Nanobody designs against a bacterial CpXC domain-containing protein

An isoleucine in a loop of the target, a bacterial CpXC domain-containing protein, lay where the starting nanobody's CDR2 and CDR3 met. The site also took in neighboring strands and a helical stretch bearing a glutamate and a tyrosine. All structures and binding effects here were computed rather than measured, and they may be mistaken.

Target sequence: MPKMKCRCGDVLSYGEIPCPIEHLFISDTDFDKFVGKIEAENLYSTMKSFLKCPNCNRLWIFWNGFEEEPTEYIQAQ

Starting nanobody: QVQLVESGGGLVQAGGSLRLACIASGRTSDLSIMAWFRQAPGKEREFVAAIRLAKDRLYYGESVKGRFTISRDNAKNTVYLQMNRLKPEDTAVYFCAAQEKGRRRSNKEEAFDFWGQGTQVTVSS

Folding the sequences together gives this model.
């Protein structure tokens, strides 16, 4: 099962289908390329993923797909 | 219609490696997920690994994590399962399966529309 360790020490498991901690997002300009009714898989093919740590709420954003290291984001004070 | 044909099975010593291939033919552009399942004698079919074809998003079963790698070629019609550090408990018939676009995504066998005939992998101690 795909896993990574969050900086808080929690293990983020993201090998499930569907994945409870995985969130999908798309830029506004990429979304504007769709008009009317669309096939969900075509929308999915343009989207990116992030994992939200359920323990510390860090976001781990995979800007360049799951083959590359994600970027860690935390809430600033 | 989609047809799936597995190859690469065989007999191997514990600790060894094998690479399975699954060749998809027919209306392969309608597929969203290709996967490997396995079934040992007297056991239920078990999810092994999957690749979601739109972005090559990989999924693995817990029992094979770190030892097995799913991949596909640039032509998008062949999916591989690289099996390393094989154990006797990996002995099973390995099936290639595929899921059409438009279905709810799942790693459960009932969500897969097309199946290969299976290829035997036997790991001796």
């Amino acid at each position: 099962m795909p896993k990574m360790k969050c900086r808080c020490g929690d293990v983020l498991s993201y090998g499930e289908i569907p994945c409870p901690i995985e969130h999908l997002f798309i830029s506004d300009t990429d979304f504007d390329k769709f008009v009317g009714k669309i096939e969900a898989e075509n929308l999915y093919s343009t989207m990116k993923s992030f994992l939200k740590c359920p323990n510390c709420n860090r976001l781990w954003i995979f800007w360049n797909g799951f083959e590359e290291e994600p970027t860690e984001y935390i809430q600033a004070q | 219609q989609v047809q799936l044909v597995e190859s690469g099975g065989g007999l191997v010593q514990a600790g060894g490696s094998l690479r399975l291939a699954c060749i998809a033919s027919g209306r392969t552009s309608d597929l969203s997920i290709m996967a490997w399942f396995r079934q040992a004698p007297g056991k239920e079919r078990e999810f092994v690994a999957a690749i979601r074809l739109a972005k090559d998003r990989l999924y693995y079963g817990e029992s094979v994590k770190g030892r097995f790698t799913i991949s596909r070629d640039n032509a998008k019609n062949t999916v591989y399962l690289q099996m390393n550090r094989l154990k006797p408990e990996d002995t099973a018939v390995y099936f290639c399966a595929a899921q059409e676009k438009g279905r709810r995504r799942s790693n459960k066998e009932e969500a897969f529309d097309f199946w290969g005939q299976g290829t035997q992998v036997t790991v001796s101690s």

Residues are numbered sequentially along each chain, not by an antibody convention. Each design was made from the baseline, the best design up to that point, and compared with it. All substitutions were in the binder, and they were carried forward only when a design became the new baseline.

Design 1. K55R+K101R replaced two lysines. Lys55 in CDR2 had rested against target Tyr44 and Ser45 and hydrogen-bonded to the Met47 backbone, while Lys101 in CDR3 had leaned on target Glu41. Compared with the start, the pair produced tighter predicted binding and became the baseline. Both arginines kept the old contacts. Arg55 also reached target Lys48 and hydrogen-bonded to Ser49, and Arg101 added a salt bridge to Glu39 and a hydrogen bond to Asn42. Arginine's longer reach and extra donors probably helped, though neither substitution was tested alone.

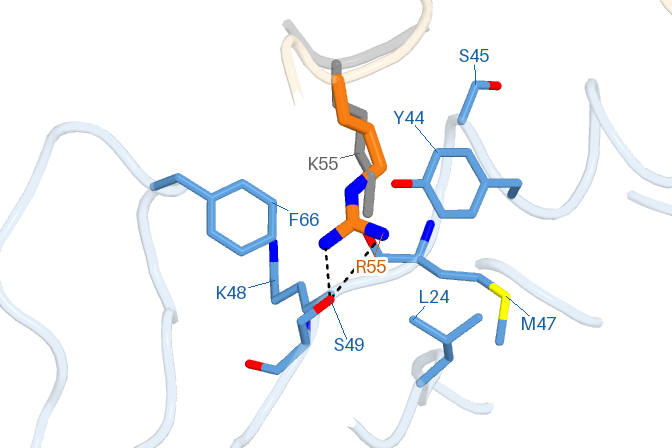
K55R near target Tyr44, Ser45, Met47, Lys48 and Ser49, with the old side chain gray, the new one orange and target residues blue. The close-ups each come from a single predicted structure, whose polar contacts are dashed; the text counts only contacts that most of the models share.

Design 2. R57I+L58N changed adjacent CDR2 residues. Arg57 had formed a salt bridge with target Glu22, hydrogen-bonded to the Tyr14 backbone and lain against Tyr14 and Phe66. Leu58 had only grazed target Pro2, Tyr14 and Gly15. The predicted interface was far worse than the baseline's, and the complex could not be modelled reliably. Losing the arginine's charge and donors was the likelier cause, but the pairing left that open.

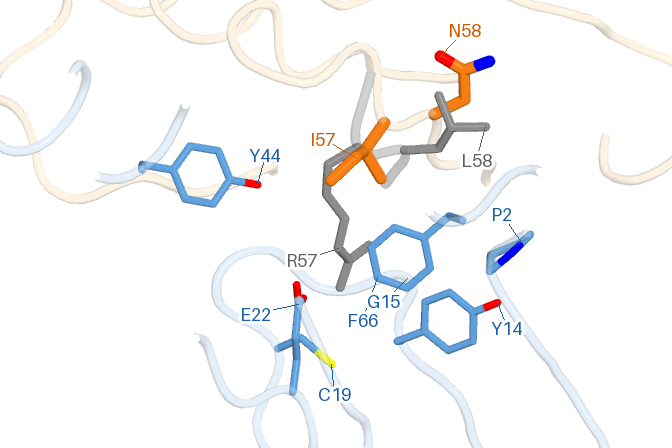
R57I+L58N beside target Pro2, Tyr14, Gly15, Glu22 and Phe66.

Design 3. R52Y+R55I exchanged two CDR2 arginines. Arg52 had paired with target Glu41 and touched Tyr44, and Arg55 had spanned Tyr44, Ser45 and Lys48 while hydrogen-bonding to Ser49 and the Met47 backbone. Predicted binding suffered severely, with no dependable docking arrangement. Tyrosine could not supply a salt bridge, nor isoleucine side-chain hydrogen bonds, so either loss may have contributed.

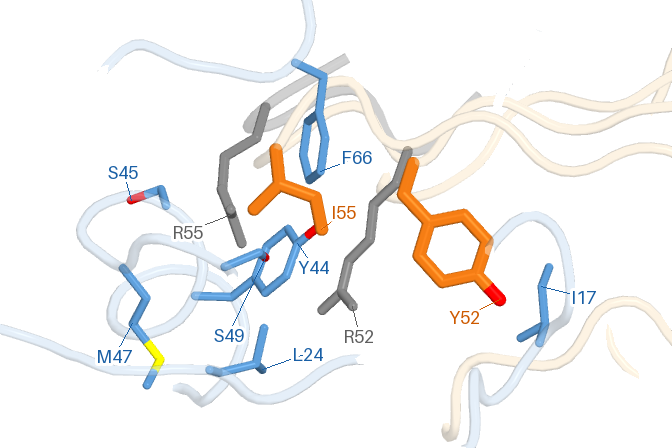
R52Y+R55I overlaid on the baseline's pose, near target Ile17, Tyr44, Ser45, Met47 and Ser49.

Design 4. Y59S shortened a CDR2 tyrosine that had covered target Gly15, Glu16 and Ile17. It produced looser predicted binding than the baseline. Ser59 hydrogen-bonded to the Gly15 backbone and still touched Ile17, but no longer met Glu16. The new bond apparently could not make up for the ring's broad surface.

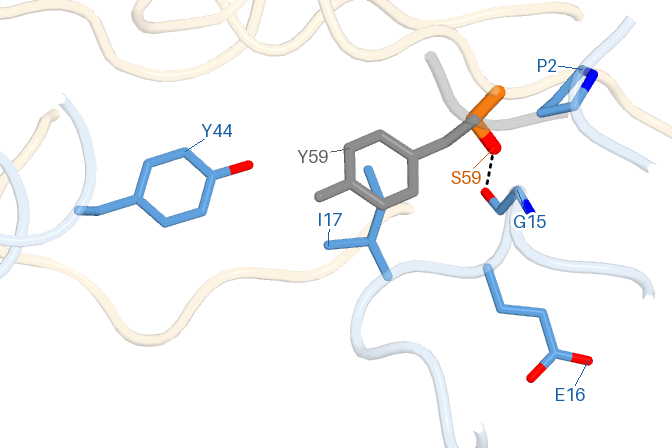
Y59S next to target Gly15, Glu16 and Ile17.

Design 5. R57L altered only the arginine that had linked target Glu22 with Tyr14 and Phe66. The computed interface fell far below the baseline's, and the nanobody had no convincing placement. This isolated the importance of position 57. Leucine could in principle lie against aromatic rings, so the missing salt bridge, backbone hydrogen bond and reach were the probable explanation.

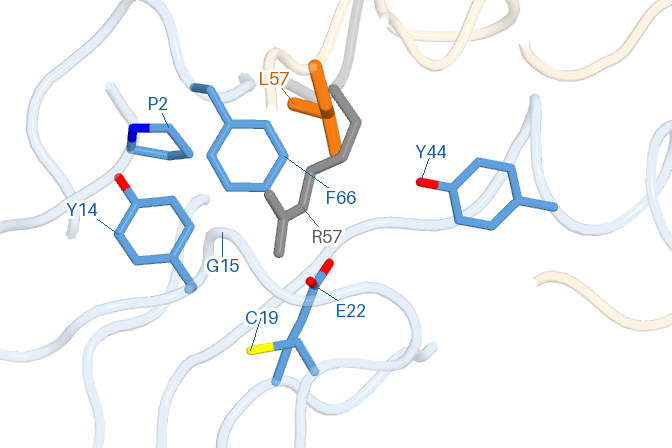
R57L among target Tyr14, Glu22 and Phe66.

Design 6. L58I+N107S changed Leu58, at the fringe of target Pro2, Tyr14 and Gly15, and CDR3's Asn107, which had sat against target Ile17. Predicted binding was essentially unaffected, and the baseline stood. Ile58 brushed Pro2 and Tyr14, and Ser107 kept the Ile17 contact. Both substitutions preserved the general character of the old residue, which may explain the tolerance.

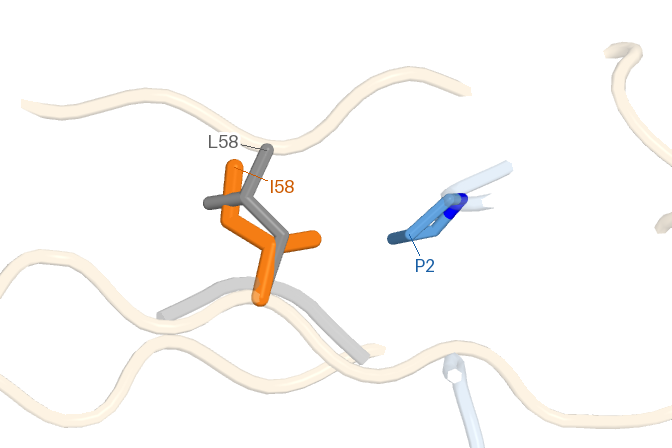
L58I beside target Pro2.

Design 7. R57Y+Y59N replaced the arginine bound to target Glu22 and Tyr14 and the tyrosine lying over Gly15 to Ile17. The pair gave much looser predicted binding and no trustworthy model of the complex. A ring at 57 could not reproduce the salt bridge, and asparagine at 59 offered less surface, though their shares could not be separated.

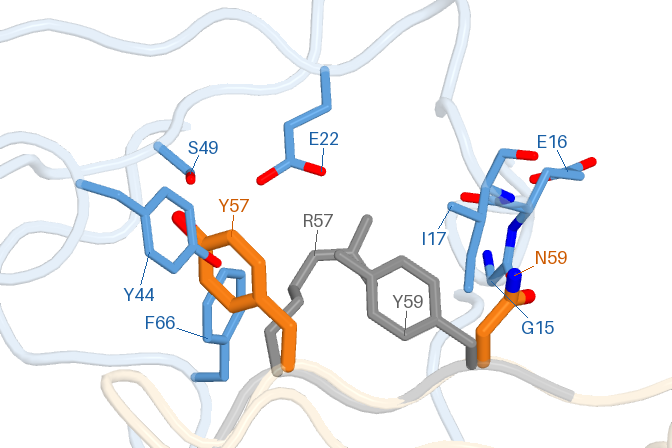
R57Y+Y59N overlaid on the baseline's pose, near target Gly15, Glu16, Ile17, Glu22 and Phe66.

Design 8. R52Y+Y59V changed Arg52, the partner of target Glu41 and Tyr44, along with Tyr59 on the Gly15 to Ile17 loop. The predicted interface was worse than the baseline's. Val59 still touched that loop, but Tyr52 met Ile17 instead of Glu41 and Tyr44. Binder Ser32 also left Glu41, and Arg57 traded its packing against Tyr14 for Ile17. The lost salt bridge and smaller residue at 59 were both plausible costs. Because R52Y still allowed a modelled complex here, R55I may have contributed to the larger drop in design 3.

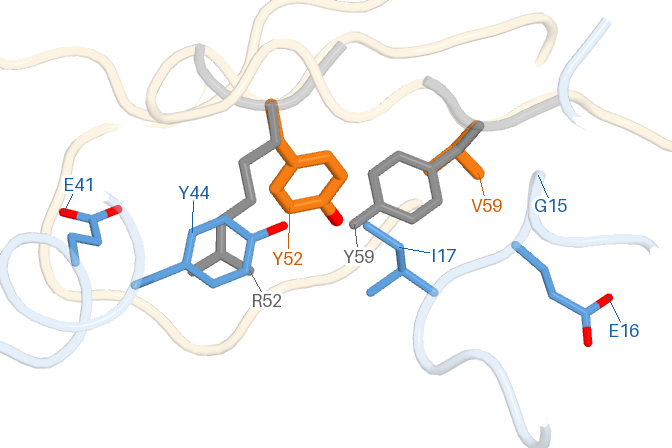
R52Y+Y59V with target Gly15, Glu16, Ile17, Glu41 and Tyr44.

Design 9. R57I+R101H substituted Arg57, which had engaged target Glu22, Tyr14 and Phe66, and Arg101, which had engaged Glu39, Glu41 and Asn42. Predicted binding suffered heavily, and the binder's position became uncertain. Histidine is shorter than arginine and mostly neutral, so probably a poorer partner for glutamate, but the change at 57 might have sufficed alone.

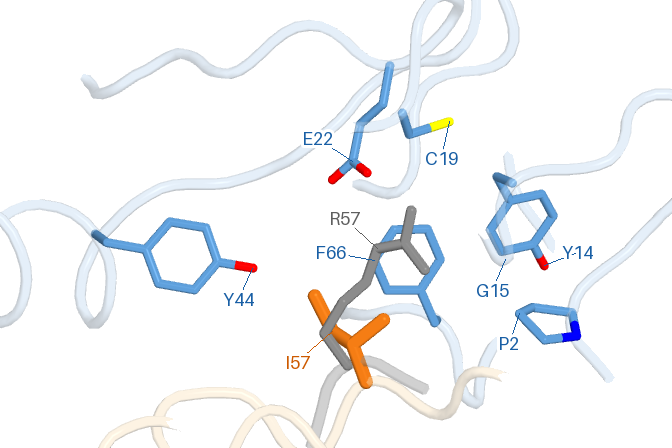
R57I near target Tyr14, Glu22 and Phe66.

Design 10. Y59L put an aliphatic side chain where the tyrosine had covered target Gly15, Glu16 and Ile17. It produced weaker predicted binding than the baseline. Leu59 touched the same residues, although binder Tyr60 lost contact with target Pro2. Together with the serine result, this suggested that the loop preferred a large, flat side chain, and that hydrophobicity alone was insufficient.

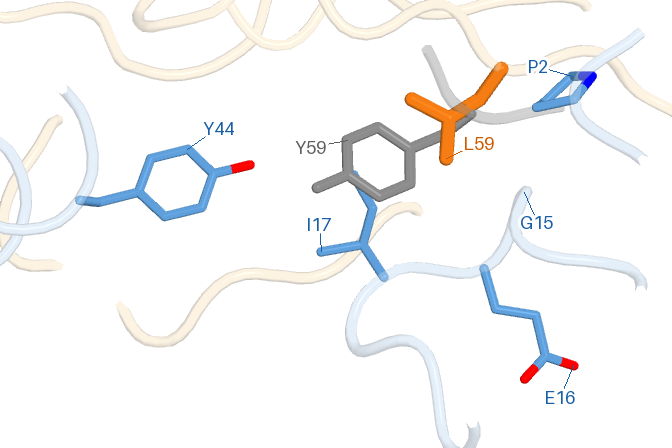
Y59L beside target Pro2, Gly15, Glu16 and Ile17.

Design 11. R57H+R101N placed shorter polar residues at the arginines that had formed salt bridges with target Glu22 and Glu39, respectively. The computed interface was far poorer than the baseline's, with no credible bound arrangement. Hydrogen-bonding groups without arginine's length and charge seemed inadequate, although the effect at 101 again could not be distinguished from that at 57.

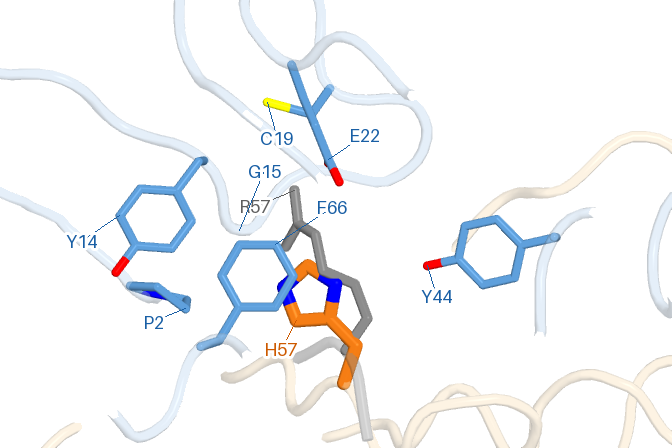
R57H among target Tyr14, Glu22 and Phe66.

Design 12. R105K exchanged a CDR3 arginine that had only skimmed target Ile17 and Pro18 in the baseline. Predicted binding improved greatly, and this became the new baseline. Lys105 settled against Ile17. With the charge unchanged, its slimmer, flexible chain may have fitted the hydrophobic side chain better, though that modest difference did not fully explain so large a gain.

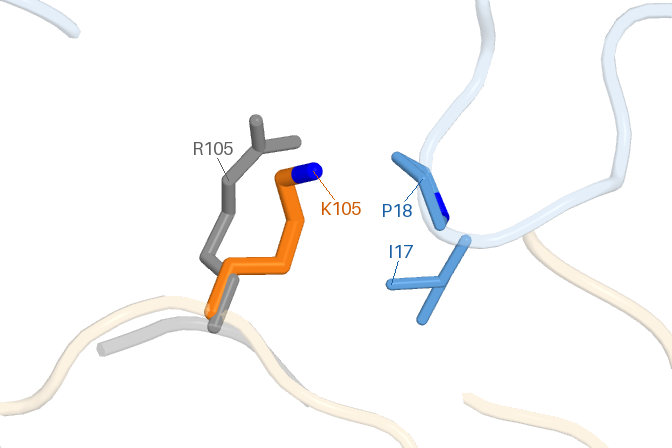
R105K next to target Ile17 and Pro18.

Design 13. N107I made the asparagine resting on target Ile17 hydrophobic. It produced far looser predicted binding than the baseline. Ile107 still touched Ile17, but binder Lys105 left that residue and formed a salt bridge with target Glu41. The branched side chain may have disturbed CDR3, and the new charge pair evidently did not compensate.

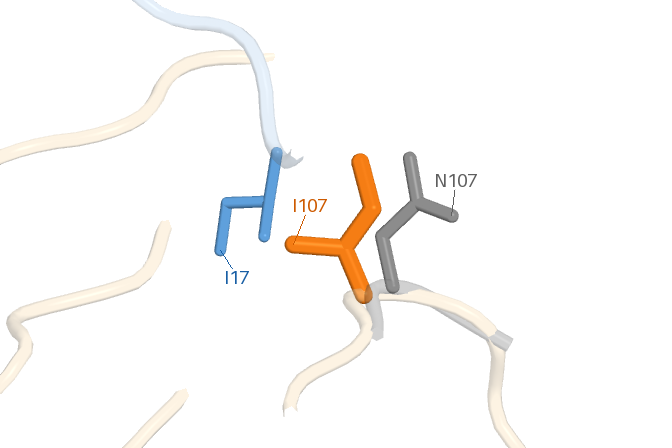
N107I beside target Ile17.

Design 14. N107R gave the same asparagine, next to target Ile17, length and positive charge. The predicted interface was about equal to the baseline's, so the substitution was not kept. Arg107 retained Ile17, formed a salt bridge with Glu16 and hydrogen-bonded to the Gly15 backbone, while binder Arg55 gained contacts with Tyr44 and Met47. However, binder Tyr60 and Lys65 lost hydrogen bonds to target Gly15 and Ser13, and Ser32 left Glu41. Gains and losses appeared to cancel.

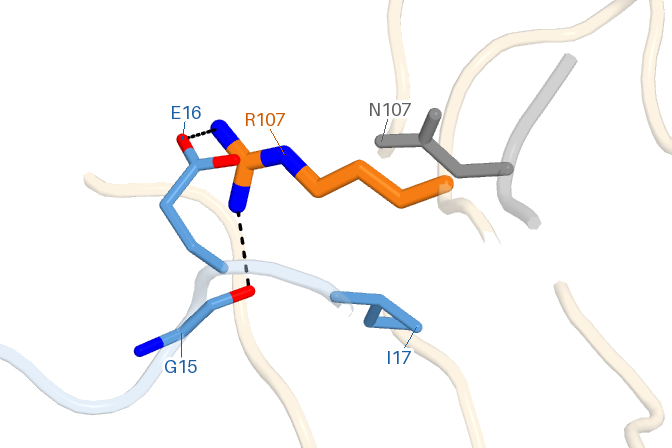
N107R with target Gly15, Glu16 and Ile17.

Design 15. Q99L+F112Y changed two CDR3 residues that had made no consistent contact with the target. Predicted binding improved, and both entered the baseline. Neither new residue engaged the target, but binder Arg55 gained a hydrogen bond to target Tyr44, and Asn107 gained one to the Ile17 backbone. An indirect effect on loop shape was plausible, though it could not be assigned to either substitution.

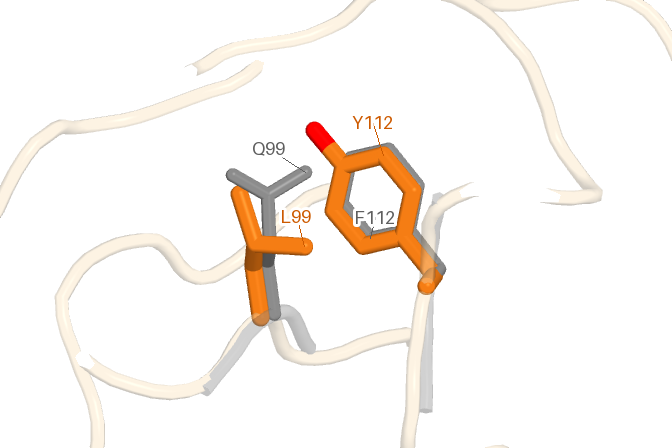
Q99L+F112Y, with no target residue close enough to be drawn.

Design 16. S106G removed a CDR3 side chain that had been in marginal contact with target Ile17. It produced much weaker predicted binding than the baseline. Gly106 remained just as peripheral, but binder Arg55 lost its hydrogen bond to target Tyr44, and binder Asp56 came near the like-charged target Glu67. Glycine's flexibility may have unsettled the loop and shifted the binder, since the local contacts explained little.

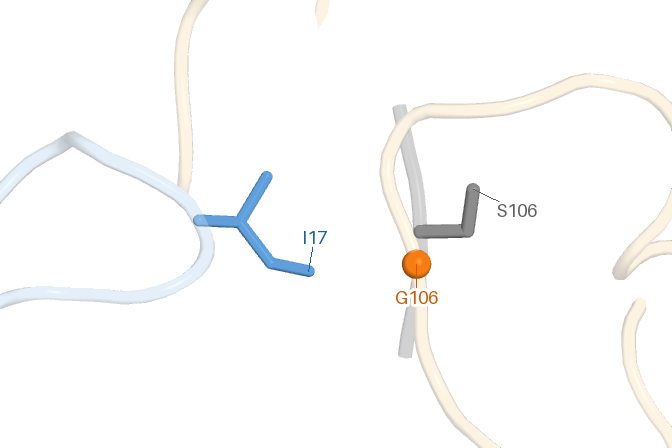
S106G near target Ile17.

Design 17. Y59M+N107D changed Tyr59, by then resting on target Gly15 and Ile17, and Asn107, which had touched Ile17 and hydrogen-bonded to its backbone. The predicted interface was far worse than the baseline's, and no reliable complex emerged. Methionine lacked the ring, while aspartate lacked the amide donor and brought negative charge toward target Glu16. Either could have been responsible.

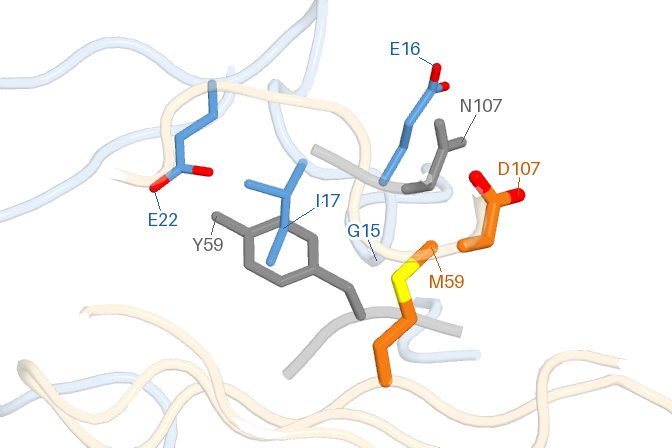
Y59M+N107D with target Gly15, Glu16, Ile17 and Glu22.

The best overall was design 15, which carried K55R+Q99L+K101R+R105K+F112Y. It had a confidently modelled interface and was predicted to bind far better than the start.

Final nanobody: QVQLVESGGGLVQAGGSLRLACIASGRTSDLSIMAWFRQAPGKEREFVAAIRLARDRLYYGESVKGRFTISRDNAKNTVYLQMNRLKPEDTAVYFCAALERGRRKSNKEEAYDFWGQGTQVTVSS

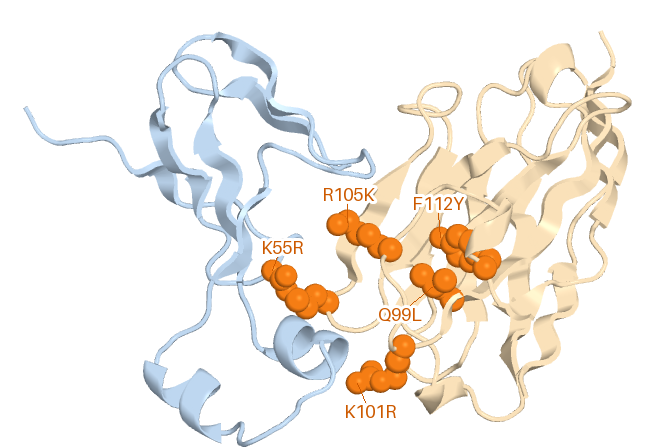
The whole final complex, with the target pale blue, the binder pale orange and side chains that differ from the start as orange spheres.

The predictions favored long, positively charged side chains facing the target's glutamates. The clearest case was binder Arg57, which joined target Glu22, Tyr14 and Phe66; every design that replaced it fared far worse. Binder Arg52 paired with target Glu41, Arg101 with Glu39 and Asn42, and Arg55 hydrogen-bonded to Tyr44, Met47 and Ser49, although these three were only ever changed alongside other positions.

Around target Ile17, the predictions favored the binder's aromatic Tyr59, lysine over arginine at 105, serine over glycine at 106, and a polar residue at 107, where asparagine was kept and serine or arginine was tolerated. Leu99 and Tyr112 were worth retaining as a pair, despite lying outside the interface. The changes to avoid were removing the interface arginines, shrinking Tyr59, putting glycine at 106, and placing isoleucine or, less certainly, aspartate at 107.